The target is SsrA-binding protein, from bacteria: MKVICTNKKATFEYFILEKFEAGIKLKGTEIKAIREGHCNINDAYVIMKNNRPWIVNMFIAKYEFGNIFNHDELRSRELLLHKKECIRLATRIKLDGLTLVALRCYFEGSLVKVEIGLARGKKLTDKREAIKERDSKRNQERDYKNSFK

The starting design is a 79-residue minibinder: NFLEKEFPGLSKKELEDIAKINAKDMMYNLDIDEKTVKEYLKNKEKLEELLELFKEYGSGDIEEFLAFIEIFEEYLDNQ

A model of the two together, with the target as the first chain:
């Protein structure tokens, strides 16, 4: 295992409940750029779309010798997990108000892997962001609590 | 005790696993070992030094730092 980049802040901002190794669908120019160390996941996060995990805001620089087939540096990229794990994660996120964070990106042999964590924010604000938008009742409770200050 | 409050309904084993996962990742990301963590936890002056390290590599948020300390204490108690 050779680590390419780490989201160091994630382990300080979240409780990591469980960790998973995922594959990642990459373009050839992205693989070449990663081998030169031009990858950053400090602002990256993971979402579930149709029970499939996607890493968002993963930065991979354009390959210096790429041509018209070079990649978009911040395109969303699908992560590869077994279907059973995808279903379980989607269920845990929905029922327990959890989120997925990207922890590390690394080589395993010739393959690029991403370690992701099933997580919960340590601050009250971060916890609500993990459950946000669909629960206006919780927003009302927040406003109520603030009014006592 | 801290993790029991944060995750009501989890078993003792599940809480121990969470403490282990998080403590090991935090040590890795700070590039420190368990012996160094024990030194930082000895008194308030050492905790202030750890806070400055925490601000340098992570966030400076006090809730996150207090959670960080409680996780290390839980992990060390289970050794």
């Amino acid at each position: 295992m050779k680590v390419i980049c780490t989201n160091k802040k994630a382990t300080f901002e979240y409780f990591i409940l469980e960790k998973f190794e995922a594959g990642i669908k990459l373009k050839g120019t992205e693989i070449k750029a990663i081998r030169e160390g031009h990858c950053n996941i400090n602002d990256a996060y993971v979402i579930m779309k149709n029970n499939r995990p996607w890493i968002v805001n993963m930065f991979i620089a354009k390959y210096e010798f790429g041509n018209i087939f070079n990649h978009d540096e911040l395109r969303s990229r699908e992560l590869l997990l077994h279907k059973k794990e995808c279903i379980r994660l989607a269920t845990r996120i929905k029922l327990d108000g959890l989120t997925l964070v990207a922890l590390r990106c690394y080589f395993e042999g010739s393959l690029v892997k991403v370690e992701i964590g099933l997580a919960r924010g340590k601050k009250l604000t971060d916890k609500r962001e993990a459950i946000k938008e669909r629960d206006s009742k919780r927003n009302q409770e927040r406003d109520y609590k603030n009014s006592f200050k | 005790n801290f993790l029991e409050k944060e995750f009501p309904g989890l078993s003792k084993k599940e809480l121990e696993d969470i403490a282990k996962i998080n403590a090991k990742d935090m040590m890795y990301n700070l590039d420190i070992d368990e012996k160094t963590v024990k030194e930082y936890l000895k008194n308030k002056e050492k905790l202030e030094e750890l806070l400055e390290l925490f601000k340098e590599y992570g966030s400076g948020d006090i809730e996150e730092f207090l959670a960080f300390i409680e996780i290390f204490e839980e992990y060390l108690d289970n050794q």

The site spans a target helix bearing K8, T11, F12 and E13, a strand bearing F15, I16, L17 and K19, and the nearby basic residues R120, K122 and K123. The binder meets it mainly with helices 1, 2 and 5, gathering nonpolar side chains around the two phenylalanines. All structures and effects on binding described here are computed predictions, not measurements. Each round makes substitutions in the incumbent, the best binder so far.

## Round 1: M26L/A67E

In the starting design, M26 of helix 2 rests on target T11 and F12, while A67 of helix 5 meets target F15 and K122. The expectation is that M26L/A67E greatly weakens binding, and the incumbent stays.

L26 keeps both partners, but E67 finds no lasting contact. The binder shifts, and its D61 and E63 no longer lie against target K123. A glutamate probably fits poorly where a methyl group met an aromatic ring, although the branched leucine may contribute.

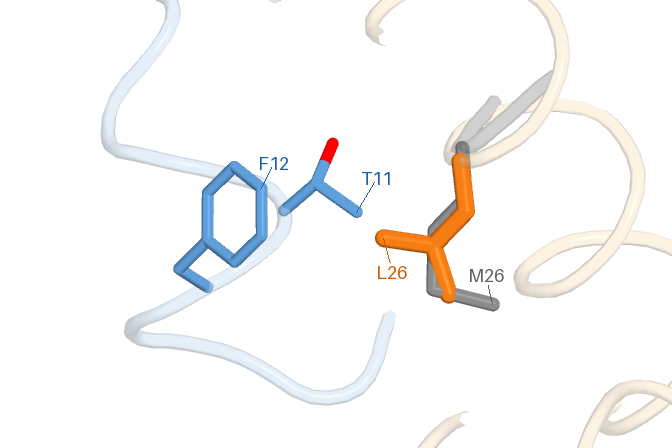
M26L beside target T11 and F12, with the old side chain gray, the new one orange and target residues blue. These views use one predicted model apiece and draw its polar contacts as dashes; the text follows the consensus of the predictions, so the two can differ.

## Round 2: D25W/L30K/E64W

Binder D25 touches target T11 and forms a salt bridge with K19. Binder L30 lies on target F12, and binder E64 meets target E13 and K123. Variant D25W/L30K/E64W is modelled as a severely compromised binder and is dropped.

No reliable bound arrangement emerges, so new contacts cannot be assigned. Crowding by two tryptophans and a charge beside target F12 are both plausible causes.

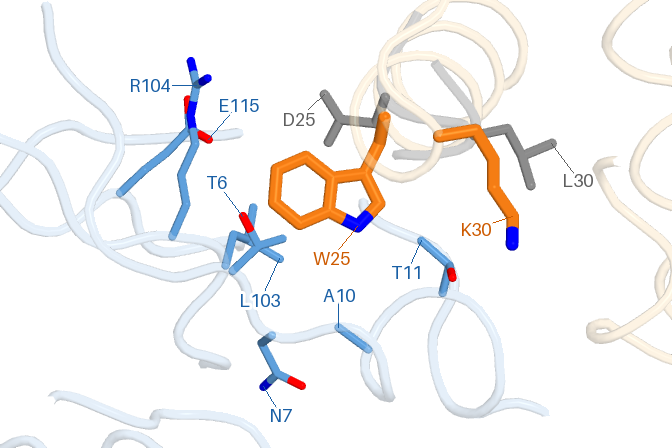
D25W and L30K, with target residues including T11, L103 and R104.

## Round 3: E6W/F68Y

E6, in binder helix 1, touches target F15, makes a backbone hydrogen bond with R120, and pairs with the charges of R120 and K127. Binder F68 contacts target F12. The bottom line on E6W/F68Y is much poorer predicted binding, and neither substitution is kept.

W6 retains target F15 and the backbone bond, trading the salt bridges for contact with K122 and L124. Y68 leaves target F12 for F15 and K122, hydrogen bonding to the lysine. Binder F2, N22 and D25 each lose packing, suggesting that the new contacts come at the expense of the wider fit.

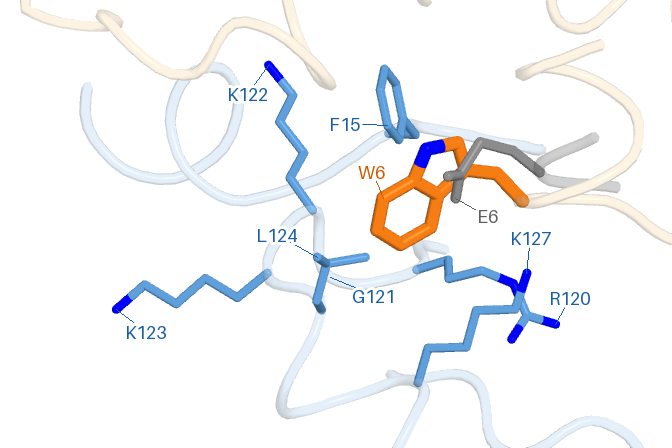
E6W among target residues including F15, R120, K122 and L124.

## Round 4: M26Q/N29A

Both positions lie in binder helix 2. M26 covers target T11 and F12, while N29 touches target K8 and F12 and hydrogen bonds to T11. For M26Q/N29A, the computed verdict is a badly impaired binder, so the incumbent stands.

The variant cannot be placed on the target with confidence. A polar amide may serve poorly in place of methionine, and alanine cannot make the side-chain hydrogen bond, but this round does not separate the two effects.

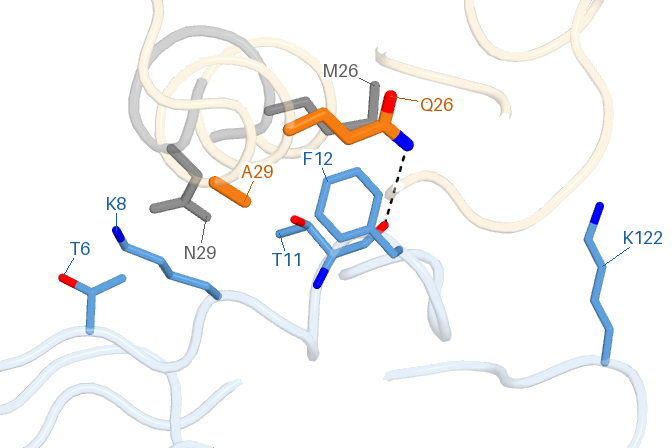
N29A and M26Q near target K8, T11 and F12.

## Round 5: F7Y/I21L

From a binder loop, F7 nestles against target F15, L17 and R120. Binder I21, in helix 2, meets target I16 and K19. With F7Y/I21L, predicted binding goes down sharply, and the pair is discarded.

The complex is too uncertain for contacts to explain the result. Both substitutions are conservative, which hints that the fit along the target strand has little tolerance for an added hydroxyl, a relocated branch, or the two together.

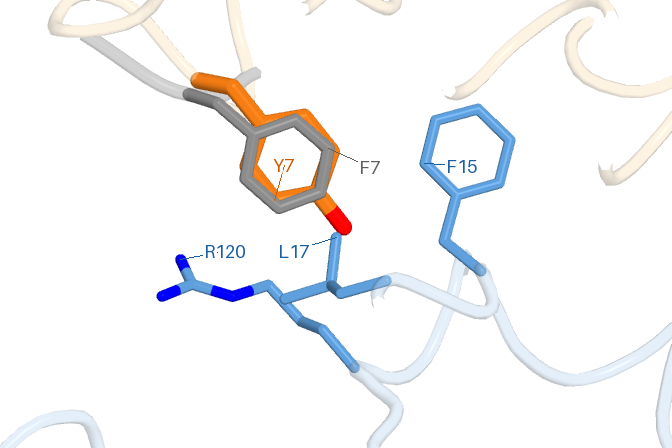
F7Y with target F15, L17 and R120.

## Round 6: M26N/Y28E/F72L

Binder M26 sits on target T11 and F12. Binder Y28 only grazes target V3 and R104, and binder F72 has no persistent target partner. M26N/Y28E/F72L is expected to weaken binding greatly and is not carried forward.

No dependable placement is found. A short, polar asparagine could leave target F12 less well covered, and F72L might disturb the binder's own packing. The share of each substitution is unknown.

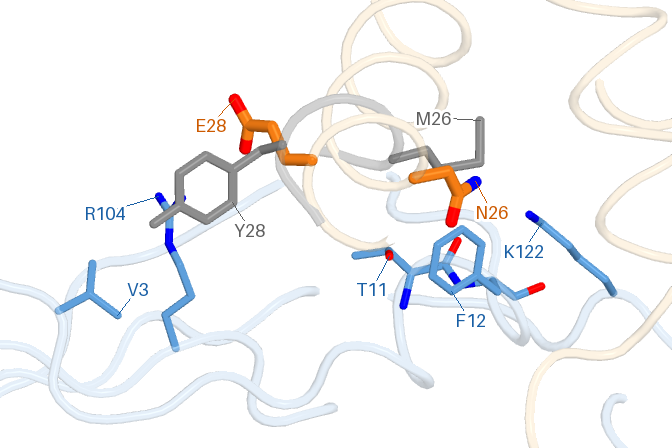
M26N and Y28E overlaid on the earlier pose, with target V3, T11, F12 and R104.

## Round 7: F54L/E64I

F54, in binder helix 4, touches target F12. Binder E64 lies against target K123 and the like-charged E13. Variant F54L/E64I behaves in the prediction as a much weaker binder, leaving the incumbent in place.

L54 still reaches target F12, but I64 merely brushes target F12, E13 and K122. Binder M26, E63 and A67 lose their contacts with target T11, K123 and F15, respectively. Any relief of charge repulsion seems outweighed by looser packing.

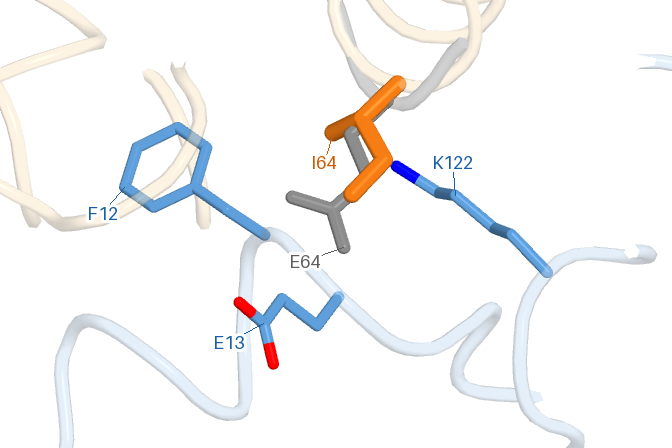
E64I beside target F12, E13 and K122.

## Round 8: L3A/F54N/A67N

Binder L3 and A67 both touch target F15, with A67 also reaching target K122. Binder F54 meets target F12. The upshot of L3A/F54N/A67N is far poorer computed binding, and the variant is set aside.

Its position on the target is unresolved. Shortening one nonpolar side chain and making two others polar probably erodes the hydrophobic surroundings of both target rings at once.

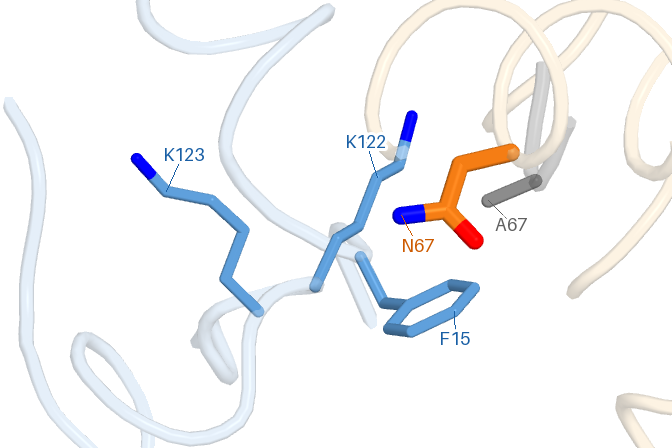
A67N overlaid on the earlier pose, with target F15, K122 and K123.

## Round 9: E6Q/Y28V

Binder E6 touches target F15 and forms salt bridges with R120 and K127, whereas binder Y28 skims target V3 and R104. The predicted verdict on E6Q/Y28V is a roughly equivalent binder, which does not displace the incumbent.

Q6 preserves the contact with target F15 and the backbone bond with R120, and makes a further hydrogen bond to that arginine. V28 has no stable partner. The salt bridges appear dispensable when a similarly shaped side chain can still hydrogen bond.

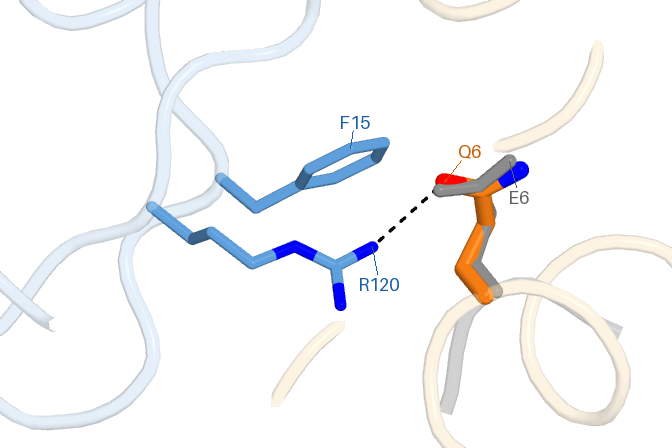
E6Q with target F15 and R120.

## Round 10: L30Y/S59L

Binder L30 rests on target F12, and S59, in a binder loop, makes only glancing contact with target E13. Modelled binding falls steeply with L30Y/S59L, so neither is retained.

Y30 reaches target K8 and F12, and L59 reaches target K9 and F12. The binder moves, however, losing the salt bridge from its E6 to target K127 and the packing of its D61 against target K123. Extra bulk around the target helix may lever the other contacts apart.

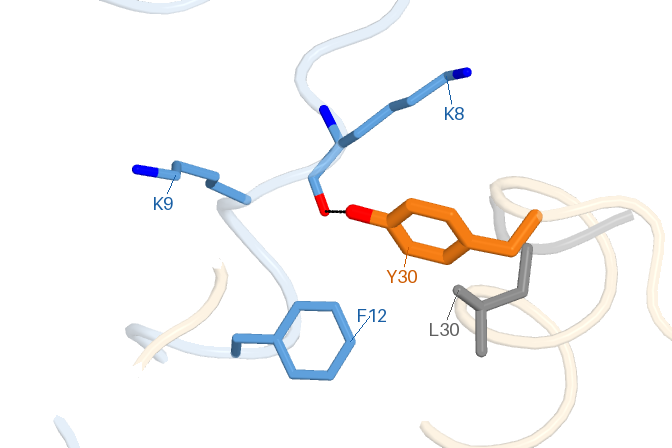
L30Y beside target K8, K9 and F12.

## Round 11: E6Q/I18L/M26H

Binder E6 engages target F15, R120 and K127. In binder helix 2, I18 touches target L17, and M26 touches target T11 and F12. The prediction is that E6Q/I18L/M26H weakens binding by a wide margin, and the starting design remains the incumbent.

L18 and H26 keep the old partners, and H26 adds a hydrogen bond to target K122. Q6 touches target F15 but here has no bond to R120. Because E6Q is tolerated in round 9, suspicion falls on the other two, particularly the rigid, polar histidine replacing a flexible methionine.

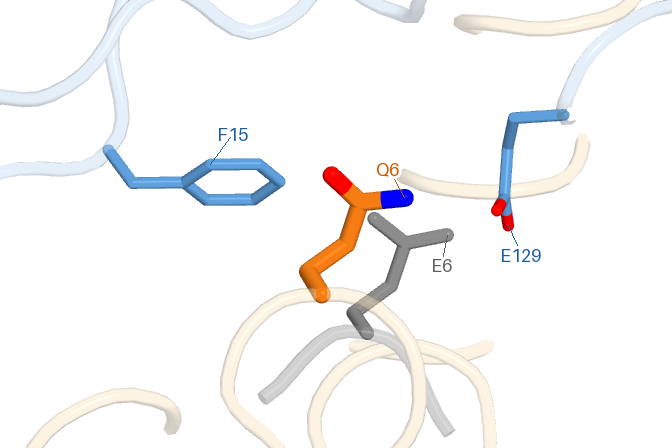
E6Q with target F15 and E129.

## Round 12: D25L/Y28E

Binder D25 touches target T11 and pairs with the charge of K19. One helical turn along, Y28 lightly contacts target V3 and R104. Variant D25L/Y28E is modelled as an improved binder and becomes the incumbent.

L25 gives up the salt bridge but lies against target T11, I16 and K19, while E28 forms a new salt bridge with target R104. Leucine plausibly suits the nonpolar surface offered by isoleucine and the lysine's hydrocarbon stem, and glutamate turns a marginal contact into a charge pair. Neither can be credited alone, and Y28E does not rescue the variant of round 6.

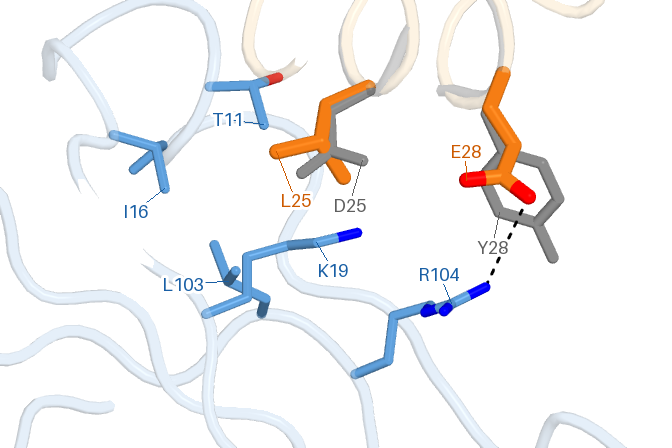
D25L and Y28E with target T11, I16, K19, L103 and R104.

## Round 13: I62R/E64A

In helix 5 of the new incumbent, I62 has no regular target contact, while E64 lies against target E13 and K123. On balance, I62R/E64A gives poorer predicted binding and is not adopted.

R62 scarcely reaches target F148, and A64 only grazes target F12 and K122. As in round 7, removing the glutamate sacrifices packing along with the apparent repulsion. The arginine may also unsettle the binder's own fold.

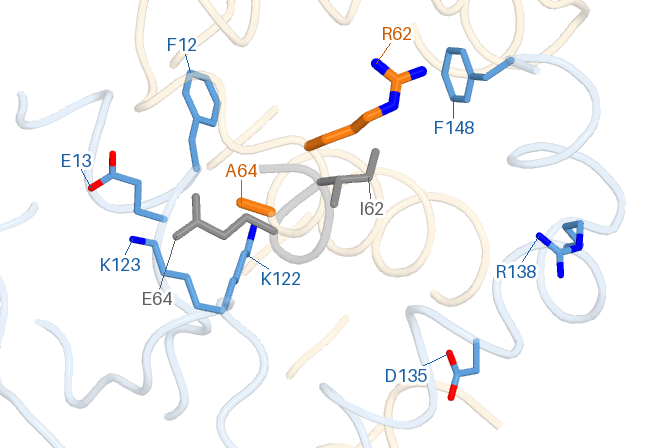
E64A and I62R with target residues including F12, E13, K122, K123 and F148.

## Round 14: E6Q/N29A/F68M

Binder E6 contacts target F15, R120 and K127. Binder N29 touches target K8 and hydrogen bonds to T11, and binder F68 meets target F12. The computed verdict on E6Q/N29A/F68M is an improved binder, and all three substitutions join the incumbent.

Q6 keeps target F15 and hydrogen bonds to R120. A29 loses its predecessor's hydrogen bond but fits against target K8 and F12. M68 stays on target F12, which binder E64 now also reaches, while binder Y57 loses target K8 and F12. A smaller side chain and a more flexible one may let the ring settle better. E6Q accompanies little change in round 9, so the gain more likely involves the other two. The presence of N29A here also points toward M26Q as the liability in round 4, though the background differs.

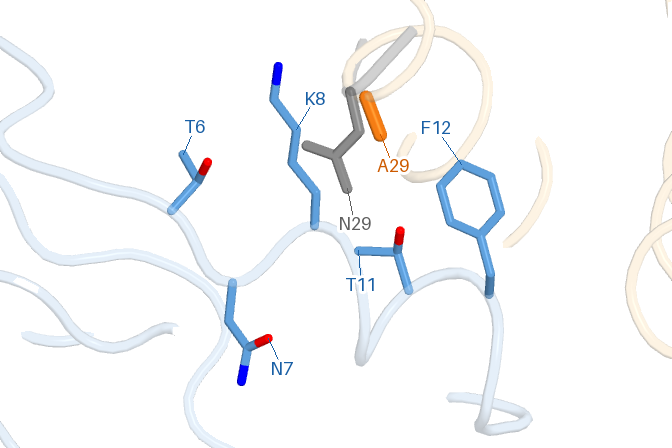
N29A near target K8, T11 and F12.

## Round 15: I21V/L30F/F54L

Binder I21 spans target I16 and K19, while binder L30 and F54 both adjoin target F12. Predicted binding goes down with I21V/L30F/F54L, and the incumbent holds.

V21 keeps only target K19. F30 and L54 both touch target F12, with F30 adding K8. The binder shifts and gains contacts with target L103 and K122, but its L3 leaves target F15, and its M26 and A29 leave target F12. Peripheral gains apparently fail to repay losses at the two rings.

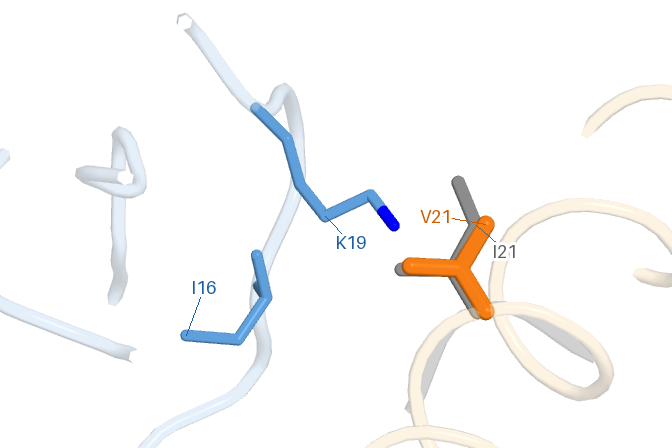
I21V beside target I16 and K19.

## Round 16: F7W/E64A

Binder F7 sits against target F15, L17 and R120, and binder E64 against target F12, E13 and K123. F7W/E64A is expected to weaken binding greatly and is rejected.

W7 keeps the same partners, whereas A64 makes only faint contact with target F12 and K122. The binder is displaced, parting its L3 from target F15 and breaking the salt bridge between its D61 and target K123. The larger ring, the shortened side chain, or both could be responsible.

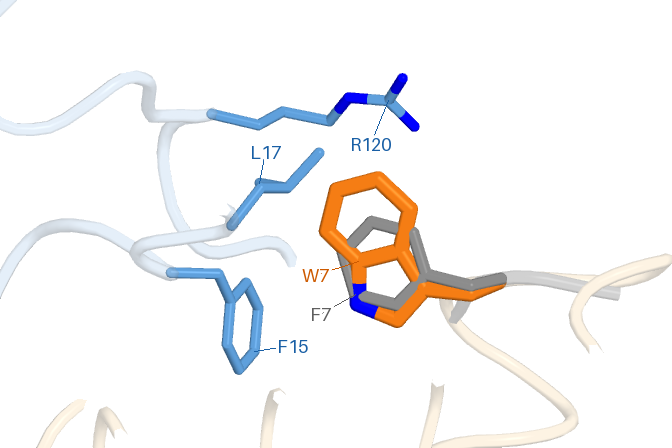
F7W with target F15, L17 and R120.

## The resulting design

The best design is the incumbent from round 14, which carries E6Q/D25L/Y28E/N29A/F68M. Its interface is confidently modelled, and its predicted binding is far better than that of the starting design.

Its sequence is: NFLEKQFPGLSKKELEDIAKINAKLMMEALDIDEKTVKEYLKNKEKLEELLELFKEYGSGDIEEFLAMIEIFEEYLDNQ

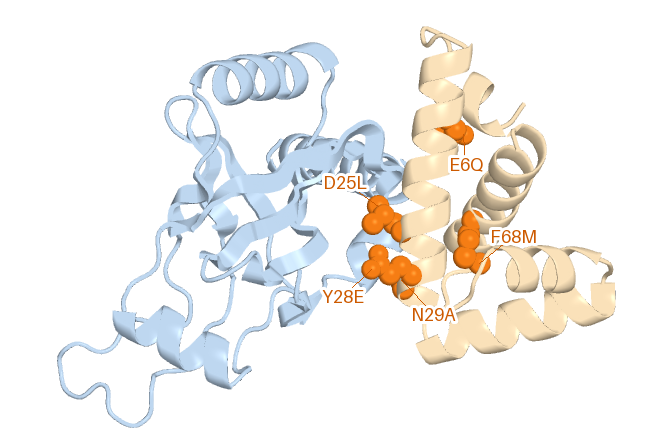
The whole final complex, with the target pale blue, the binder pale orange and side chains that differ from the start shown as orange spheres.

## What the target asks of a binder

The predictions favor close, largely nonpolar packing around two target rings. Binder F2, L3, Q6, F7, N22 and I71 surround target F15, while binder M26, A29, L30, F54, E64 and M68 surround target F12. Along the strand, binder I18 meets target L17, binder I21 meets target I16 and K19, and binder N22 hydrogen bonds to the backbone of target I16.

The favored binder combines leucine at 25 with an acid at 28 facing target R104, and a small residue at 29 with a flexible nonpolar one at 68. Position 6 accepts glutamate or glutamine bonded to target R120. Binder D61 pairs with target K123, and binder E64 appears worth keeping despite its nearness to target E13.

The predictions disfavor replacing binder M26 or E64, enlarging F7 or L30, shrinking F54, and putting larger polar groups at 67. Each of these is tested only alongside other substitutions, so the individual cautions remain inferences. Together they suggest avoiding new contacts that come at the cost of the fit around target F12 and F15.